Target, a HicB-like antitoxin domain-containing protein: MKFAPKGKGSGVKSHIFKVVIEEDRFEDGRKAYHASCPALWGCHTWGHTAEEALANIQEAVELYVEDLRAAGEPIPVDPDRGAVEWPSPSVAINV

Starting binder, an antibody Fv: VH: QVQLQQPGTDLVKPGASVKLSCKASGYGFTRRHIHWVKQRPGQGLEWIGNILPASGITNQNEKFKNKATLTVDKSSSTAYMHLSSLTSEDSAVYYCAIIKAGLLYWGQGTTLTVSS VL: DIVMTQSQKFMSTSVGDRVSVTCKASQNIGNSVAWYQQKPGQSPKALIYSASSRLSGVPDRFTGSGSGTDFTLTISDVQSEDLTEYFCEQWSGPPITFGGGTKLEIK

Predicted structure:
């Protein structure tokens, strides 16, 4: 874990959201991947590959959070649904 | 302010096709799914499908795959639903909708009447 | 497809009463339920999302509860403008499906 730079990073928080990616089928029988964020109502997207679905759900979550902040609404923190807050900046990797 | 503008009514003959429009404003059009919902009296609400304008990816209810085709025109921020081979069963109010900040924004709905 | 069942199509109530509209899901959907109000000739208006989260501008007499398969919209101190129709909706996964609706009527 790396600390934020002095002065500017001390007020920055990280919000981490669990996402779920599941296999699905398009109407033509091709594989599809459905992605969702359980802590964010209505946050669903799709991709042709699991990698595309993951990228799309990341963008959807970012947009959702932008909307909440612009509206002055709290960002959900719900550990049971996989939404947690860290008191500092963080980096996540998928392996 | 999010707005989804739909024509109030459309009258068409059986066997024809129609292209319903939903003009969006007040948000970033390309990054949000646009949903379409059908409502007939006594039949409740049925989800037709959605489209993500940035990619053109659509997801549709199996029931509507041979009835409805979803498209967008990004330059005019307008979503379209093409309904083919119209019958009286297609007479309904059709809504477009988006989700923003956990809030559903509905268009006013287009009342489609299919009559001879 | 996940079926959402509102077992009562009509419910009679009076102004000032407490009434509960129920919705059952055909499988566990966590809290992935929204509740809508629809007045005649109008588009649906969202009241509750995530089973219990009230939307801004919705009076606090509207409360949502439940998780898993059993969900309830409760209206305390019913007002005359509340005598209209209510739907549940699930979006745990596609397709989105709706309950058949429950209409509140004057007793």

Binder residues are marked HC (heavy chain) or LC (light chain) and numbered sequentially along each chain; unmarked residues belong to the target. The site spans an acidic helix bearing E59, E66 and D67, a strand bearing H44 to W46, and a loop bearing W41.

All structures and effects on binding here come from computational prediction, not measurement. Each step alters the template, meaning the best design so far.

## Step 1: HC 31

HC R31E replaces a CDR-H1 arginine that forms salt bridges with E59 and E66 and packs against L63. Judged against the template, the variant's predicted hold is looser. No reliable pose emerges, probably because glutamate turns attraction to the acidic helix into repulsion.

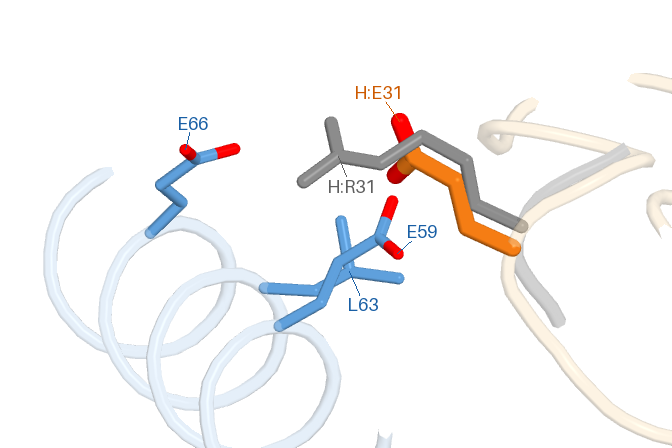
HC R31E overlaid on the template pose near E59, L63 and E66, with the old side chain gray, the new one orange and target residues blue. Each close-up shows one of several predicted models, with close polar atoms joined by dashes; the description keeps to bonds found in a majority of the models.

## Step 2: CDR-H3 and LC 89

In the template, HC K100 pairs with D67, HC A101 contacts D67 and L68, and HC G102 and LC E89 graze W41. Given HC K100Y + HC A101Y + HC G102M + LC E89W, binding is expected to fall short of the template's. The pose is uncertain; lost charge and added bulk are both plausible causes.

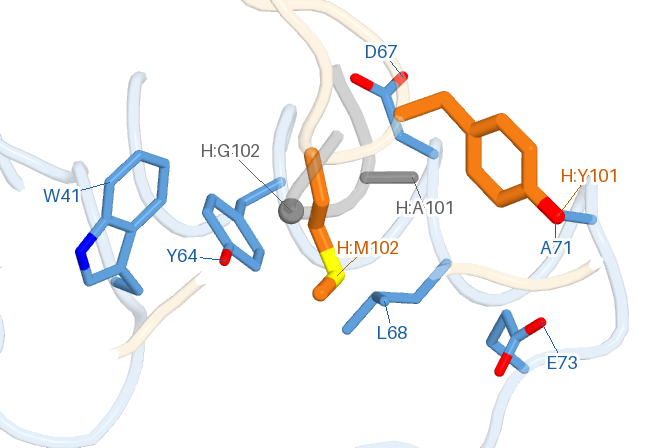
HC A101Y + HC G102M near W41, Y64, D67 and L68.

## Step 3: Around W41

HC G102S + LC Y49G + LC S50V + LC G93S replaces a tyrosine packed against W41, along with residues that only brush W41, Y64 or H44. Predicted binding goes down, and the binder cannot be placed confidently. Losing the tyrosine ring may matter, but its effect is not isolated.

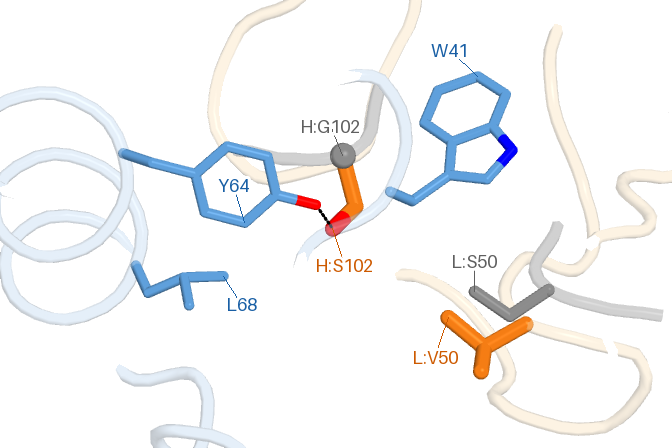
HC G102S + LC S50V near W41, Y64 and L68.

## Step 4: HC 32 and LC 34

HC R32 forms a salt bridge with D67, while LC A34 rests against W41. With HC R32Y + LC A34F, the binder is predicted to bind less strongly. No dependable pose results. Tyrosine cannot supply the positive charge, and phenylalanine may crowd W41.

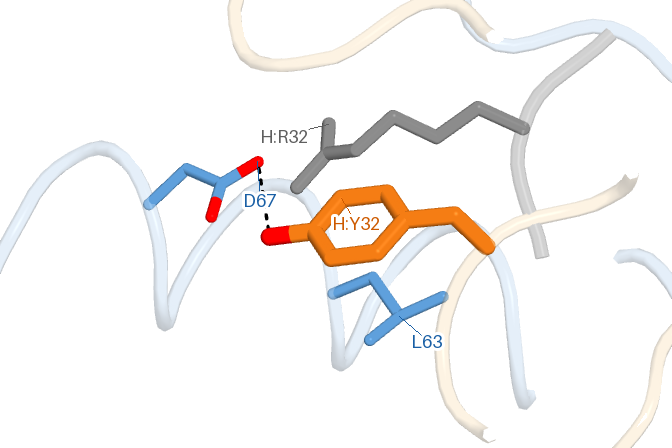
HC R32Y near L63 and D67.

## Step 5: Near the target's tryptophans

HC N59T + HC G102V + LC S32W + LC A34N alters one residue packed on W46 and others that touch W41, mostly lightly. The affinity prediction is lower, with the pose unresolved. Enlarging several small residues around W41 may leave it too little room.

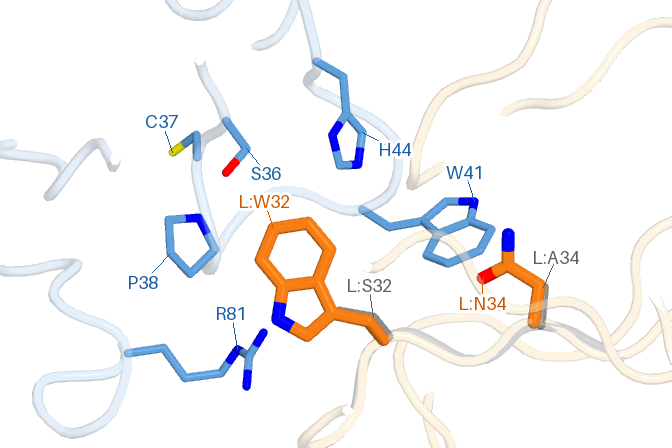
LC S32W + LC A34N overlaid on the template pose near P38, W41 and H44.

## Step 6: HC 99 and LC 34

HC I99T + LC A34L changes a marginal contact with G42 and the alanine beside W41. The modelled grip is looser than the template's, and no trustworthy pose is found. Every larger residue tried at LC 34 has accompanied a setback, suggesting tight space, although none is tested alone.

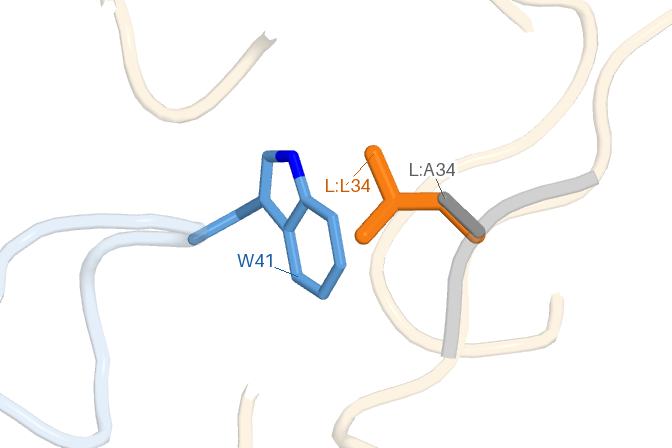
LC A34L overlaid on the template pose beside W41.

## Step 7: LC 95

LC P95L replaces a CDR-L3 proline with no consistent target contact. The variant is expected to surpass the template in binding, and takes its place.

The leucine makes no consistent contact either, but neighboring LC P94 now packs against D24, and HC H33 and HC I57 against W46. Removing proline's backbone constraint may let the interface settle differently.

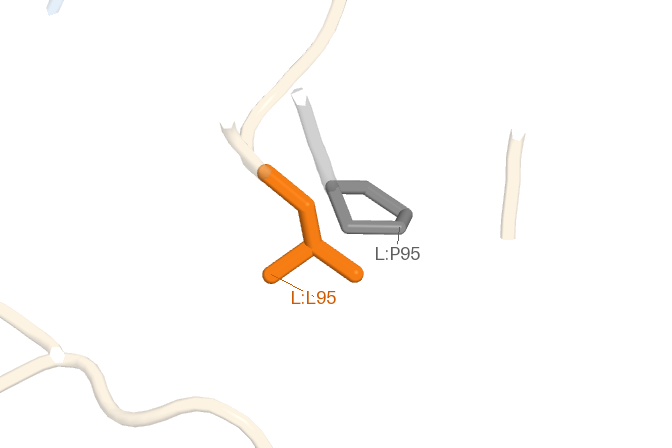
LC P95L, with no target residue close enough to draw.

## Step 8: Along the central strand

HC H33 packs on T45 and W46, HC I57 on F26, W46 and H48, and LC W91 on W41, G42 and H44; HC T58 skims F26. With HC H33Q + HC I57T + HC T58V + LC W91Y, predicted binding drops sharply. No convincing pose remains, perhaps because several packing surfaces shrink or become more polar together.

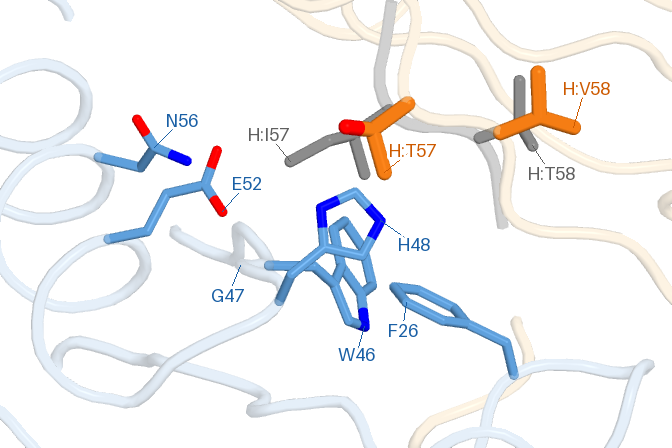
HC I57T + HC T58V overlaid on the template pose near F26, W46 and H48.

## Step 9: HC 33 and LC 92

HC H33W + LC S92P replaces the histidine against T45 and W46 and a serine that grazes H44. This binder is predicted to bind much less strongly, and its placement is uncertain. Tryptophan may be too large here, or proline may distort CDR-L3.

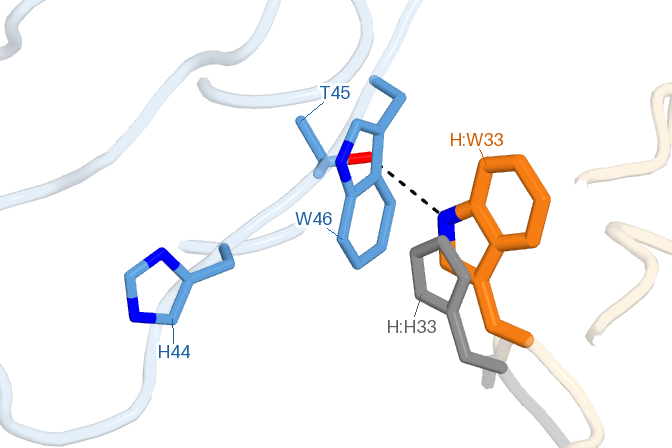
HC H33W near H44, T45 and W46.

## Step 10: HC 59 and LC 56

HC N59 packs against F26 and W46, and LC S56 just reaches E73. For HC N59S + LC S56Y, predicted affinity is about level, so the template stays.

The new serine packs against W46 and hydrogen bonds to it, perhaps offsetting the lost F26 contact. The tyrosine finds no lasting partner.

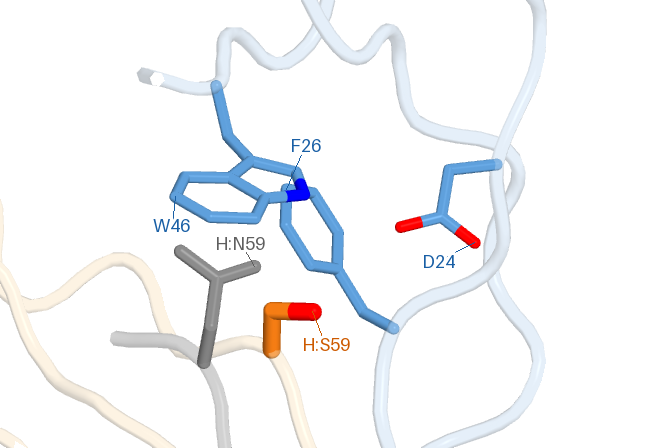
HC N59S near D24, F26 and W46.

## Step 11: HC 32 and HC 52

HC R32F + HC L52P replaces the arginine contacting L63 and D67 and a leucine lightly touching T45. The computed hold is far looser than the template's, with no reliable pose. Phenylalanine cannot form the salt bridge, and proline may also disturb CDR-H2.

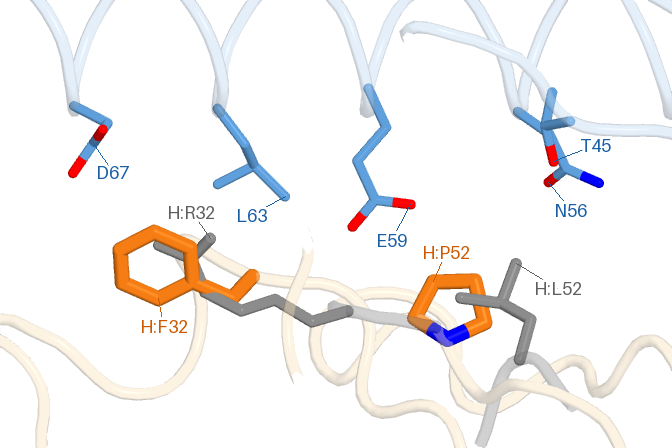
HC R32F + HC L52P near T45, L63 and D67.

## Step 12: HC 59 and LC 56 again

HC N59R + LC S56T revisits the asparagine on F26 and W46 and the serine near E73. The variant is expected to far surpass the template in binding, and both substitutions are carried forward.

The arginine packs against W46 and D24, forms a salt bridge with D24 and hydrogen bonds to the R25 backbone. Its length and charge plausibly offer what serine could not. However, the threonine also gains a hydrogen bond, to E73, so the credit cannot be divided.

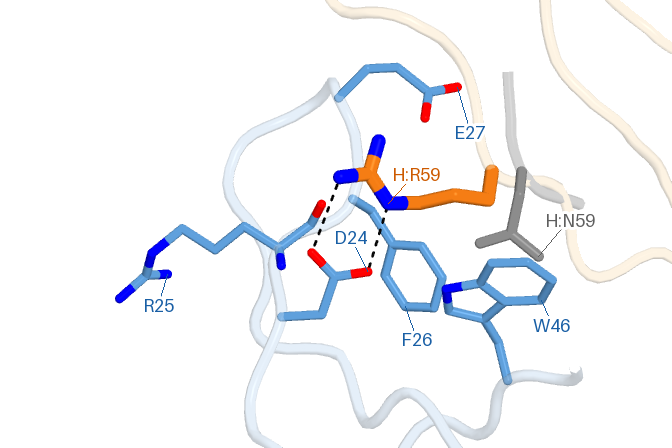
HC N59R near D24, R25 and W46.

## Step 13: CDR-H2, CDR-L1 and CDR-L2

HC A54 has no stable contact, HC T58 brushes F26 and E27, LC N31 hydrogen bonds to R81, and LC S50 skims W41. With HC A54K + HC T58I + LC N31E + LC S50W, predicted binding goes up, and this becomes the template.

The lysine forms a salt bridge with E59, and the glutamate with R81. The tryptophan packs against P38, W41 and R81, while the isoleucine only grazes F26. Matched charges and broader packing together probably outweigh the loss of the salt bridge between HC K100 and D67.

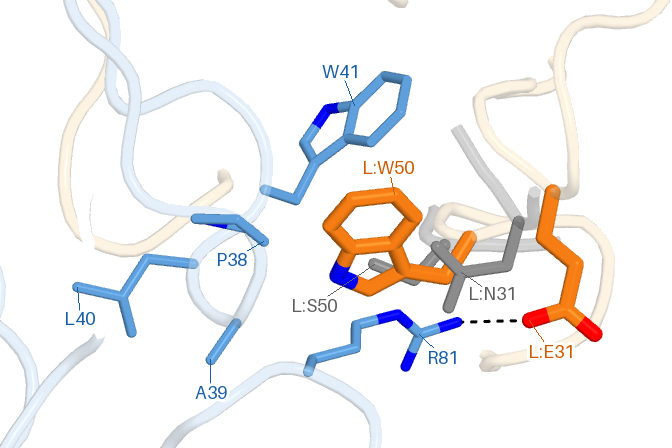
LC S50W + LC N31E near P38, W41 and R81.

## Step 14: LC 50 and LC 91

LC W50S + LC W91H replaces both tryptophans that pack against W41. The binder is predicted to bind far less strongly.

The serine scarcely reaches W41 and gives up P38 and R81. The histidine still packs on W41 and G42 and makes a backbone hydrogen bond to H44, but no longer packs against it. New contacts nearby apparently cannot replace the large rings, though neither substitution is isolated.

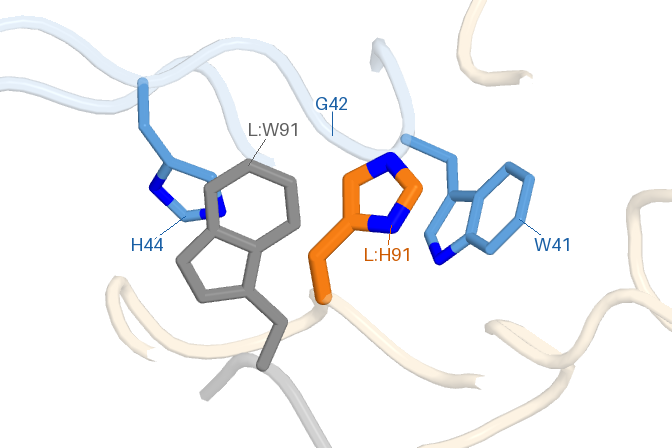
LC W91H near W41, G42 and H44.

## Step 15: HC 101 and LC 94

HC A101 packs against D67 and makes a backbone hydrogen bond to it; LC P94 lies against D24, H34 and W46. For HC A101V + LC P94I, the affinity forecast is lower.

The isoleucine keeps proline's partners. The valine adds packing on Y64 and L68 but loses the hydrogen bond, and hydrogen bonds from HC R59 to R25 and HC Q60 to E27 also disappear. Extra bulk may be shifting the binder away from these polar partners.

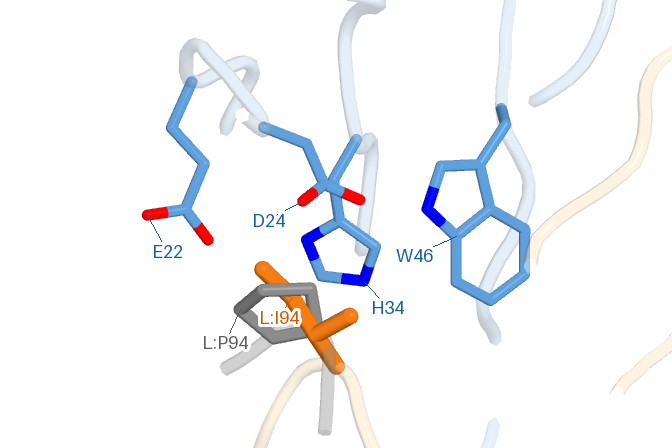
LC P94I near D24, H34 and W46.

## Step 16: HC 32

HC R32F, this time alone, replaces the arginine that packs on L63 and pairs with D67. The predicted hold is far looser than the template's.

The phenylalanine hardly reaches D67. HC K100 regains its salt bridge there, and HC R31 switches from E66 to E59, but neither appears to compensate. The result suggests that this position needs arginine's reach and charge, consistent with steps 4 and 11.

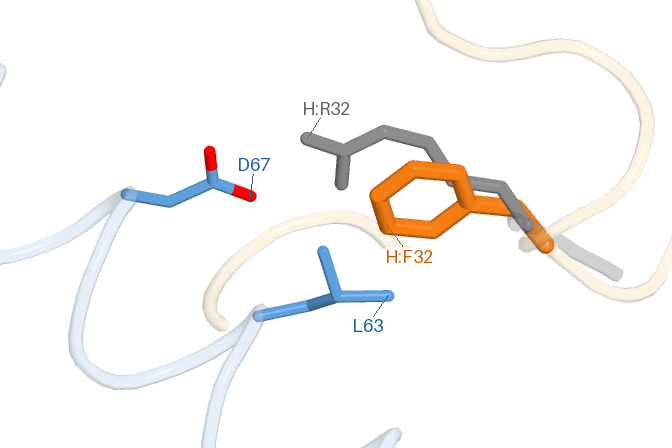
HC R32F near L63 and D67.

## What the target wants

The best design comes from step 13 and is predicted to bind far better than the start, in a confidently modelled pose. It carries HC A54K + HC T58I + HC N59R + LC N31E + LC S50W + LC S56T + LC P95L.

Final sequence: VH: QVQLQQPGTDLVKPGASVKLSCKASGYGFTRRHIHWVKQRPGQGLEWIGNILPKSGIIRQNEKFKNKATLTVDKSSSTAYMHLSSLTSEDSAVYYCAIIKAGLLYWGQGTTLTVSS VL: DIVMTQSQKFMSTSVGDRVSVTCKASQNIGESVAWYQQKPGQSPKALIYWASSRLTGVPDRFTGSGSGTDFTLTISDVQSEDLTEYFCEQWSGPLITFGGGTKLEIK

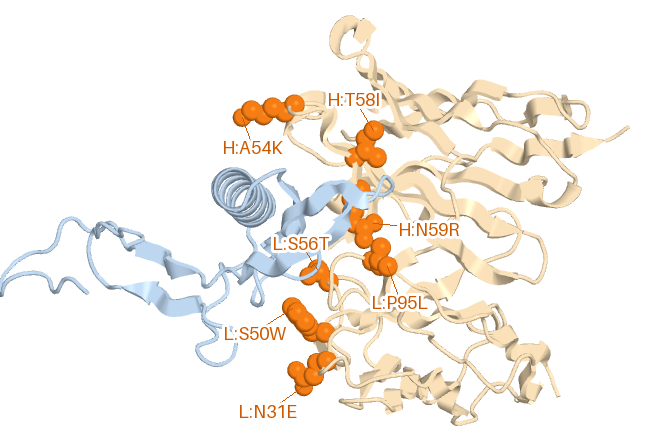
The final complex, with the target pale blue, the binder pale orange and side chains differing from the start as orange spheres.

The predictions favor long, positive side chains facing the target's acids: HC R31 at E66, HC R32 at D67, HC K54 at E59 and HC R59 at D24. The first two have support from single substitutions. Opposite R81, the favored design has a negative charge, LC E31, and opposite E73 a hydrogen bond donor, LC T56.

Around W41, the predictions favor aromatic rings at LC Y49, LC W50 and LC W91, with small residues at LC A34 and HC G102. HC H33, HC I57 and LC P94 pack against W46, while LC L95 seems to help indirectly.

They disfavor removing positive charge from CDR-H1, shrinking the rings around W41, and enlarging LC A34, HC A101 or HC G102. The last two cautions rest on combined substitutions and are less certain for any single position.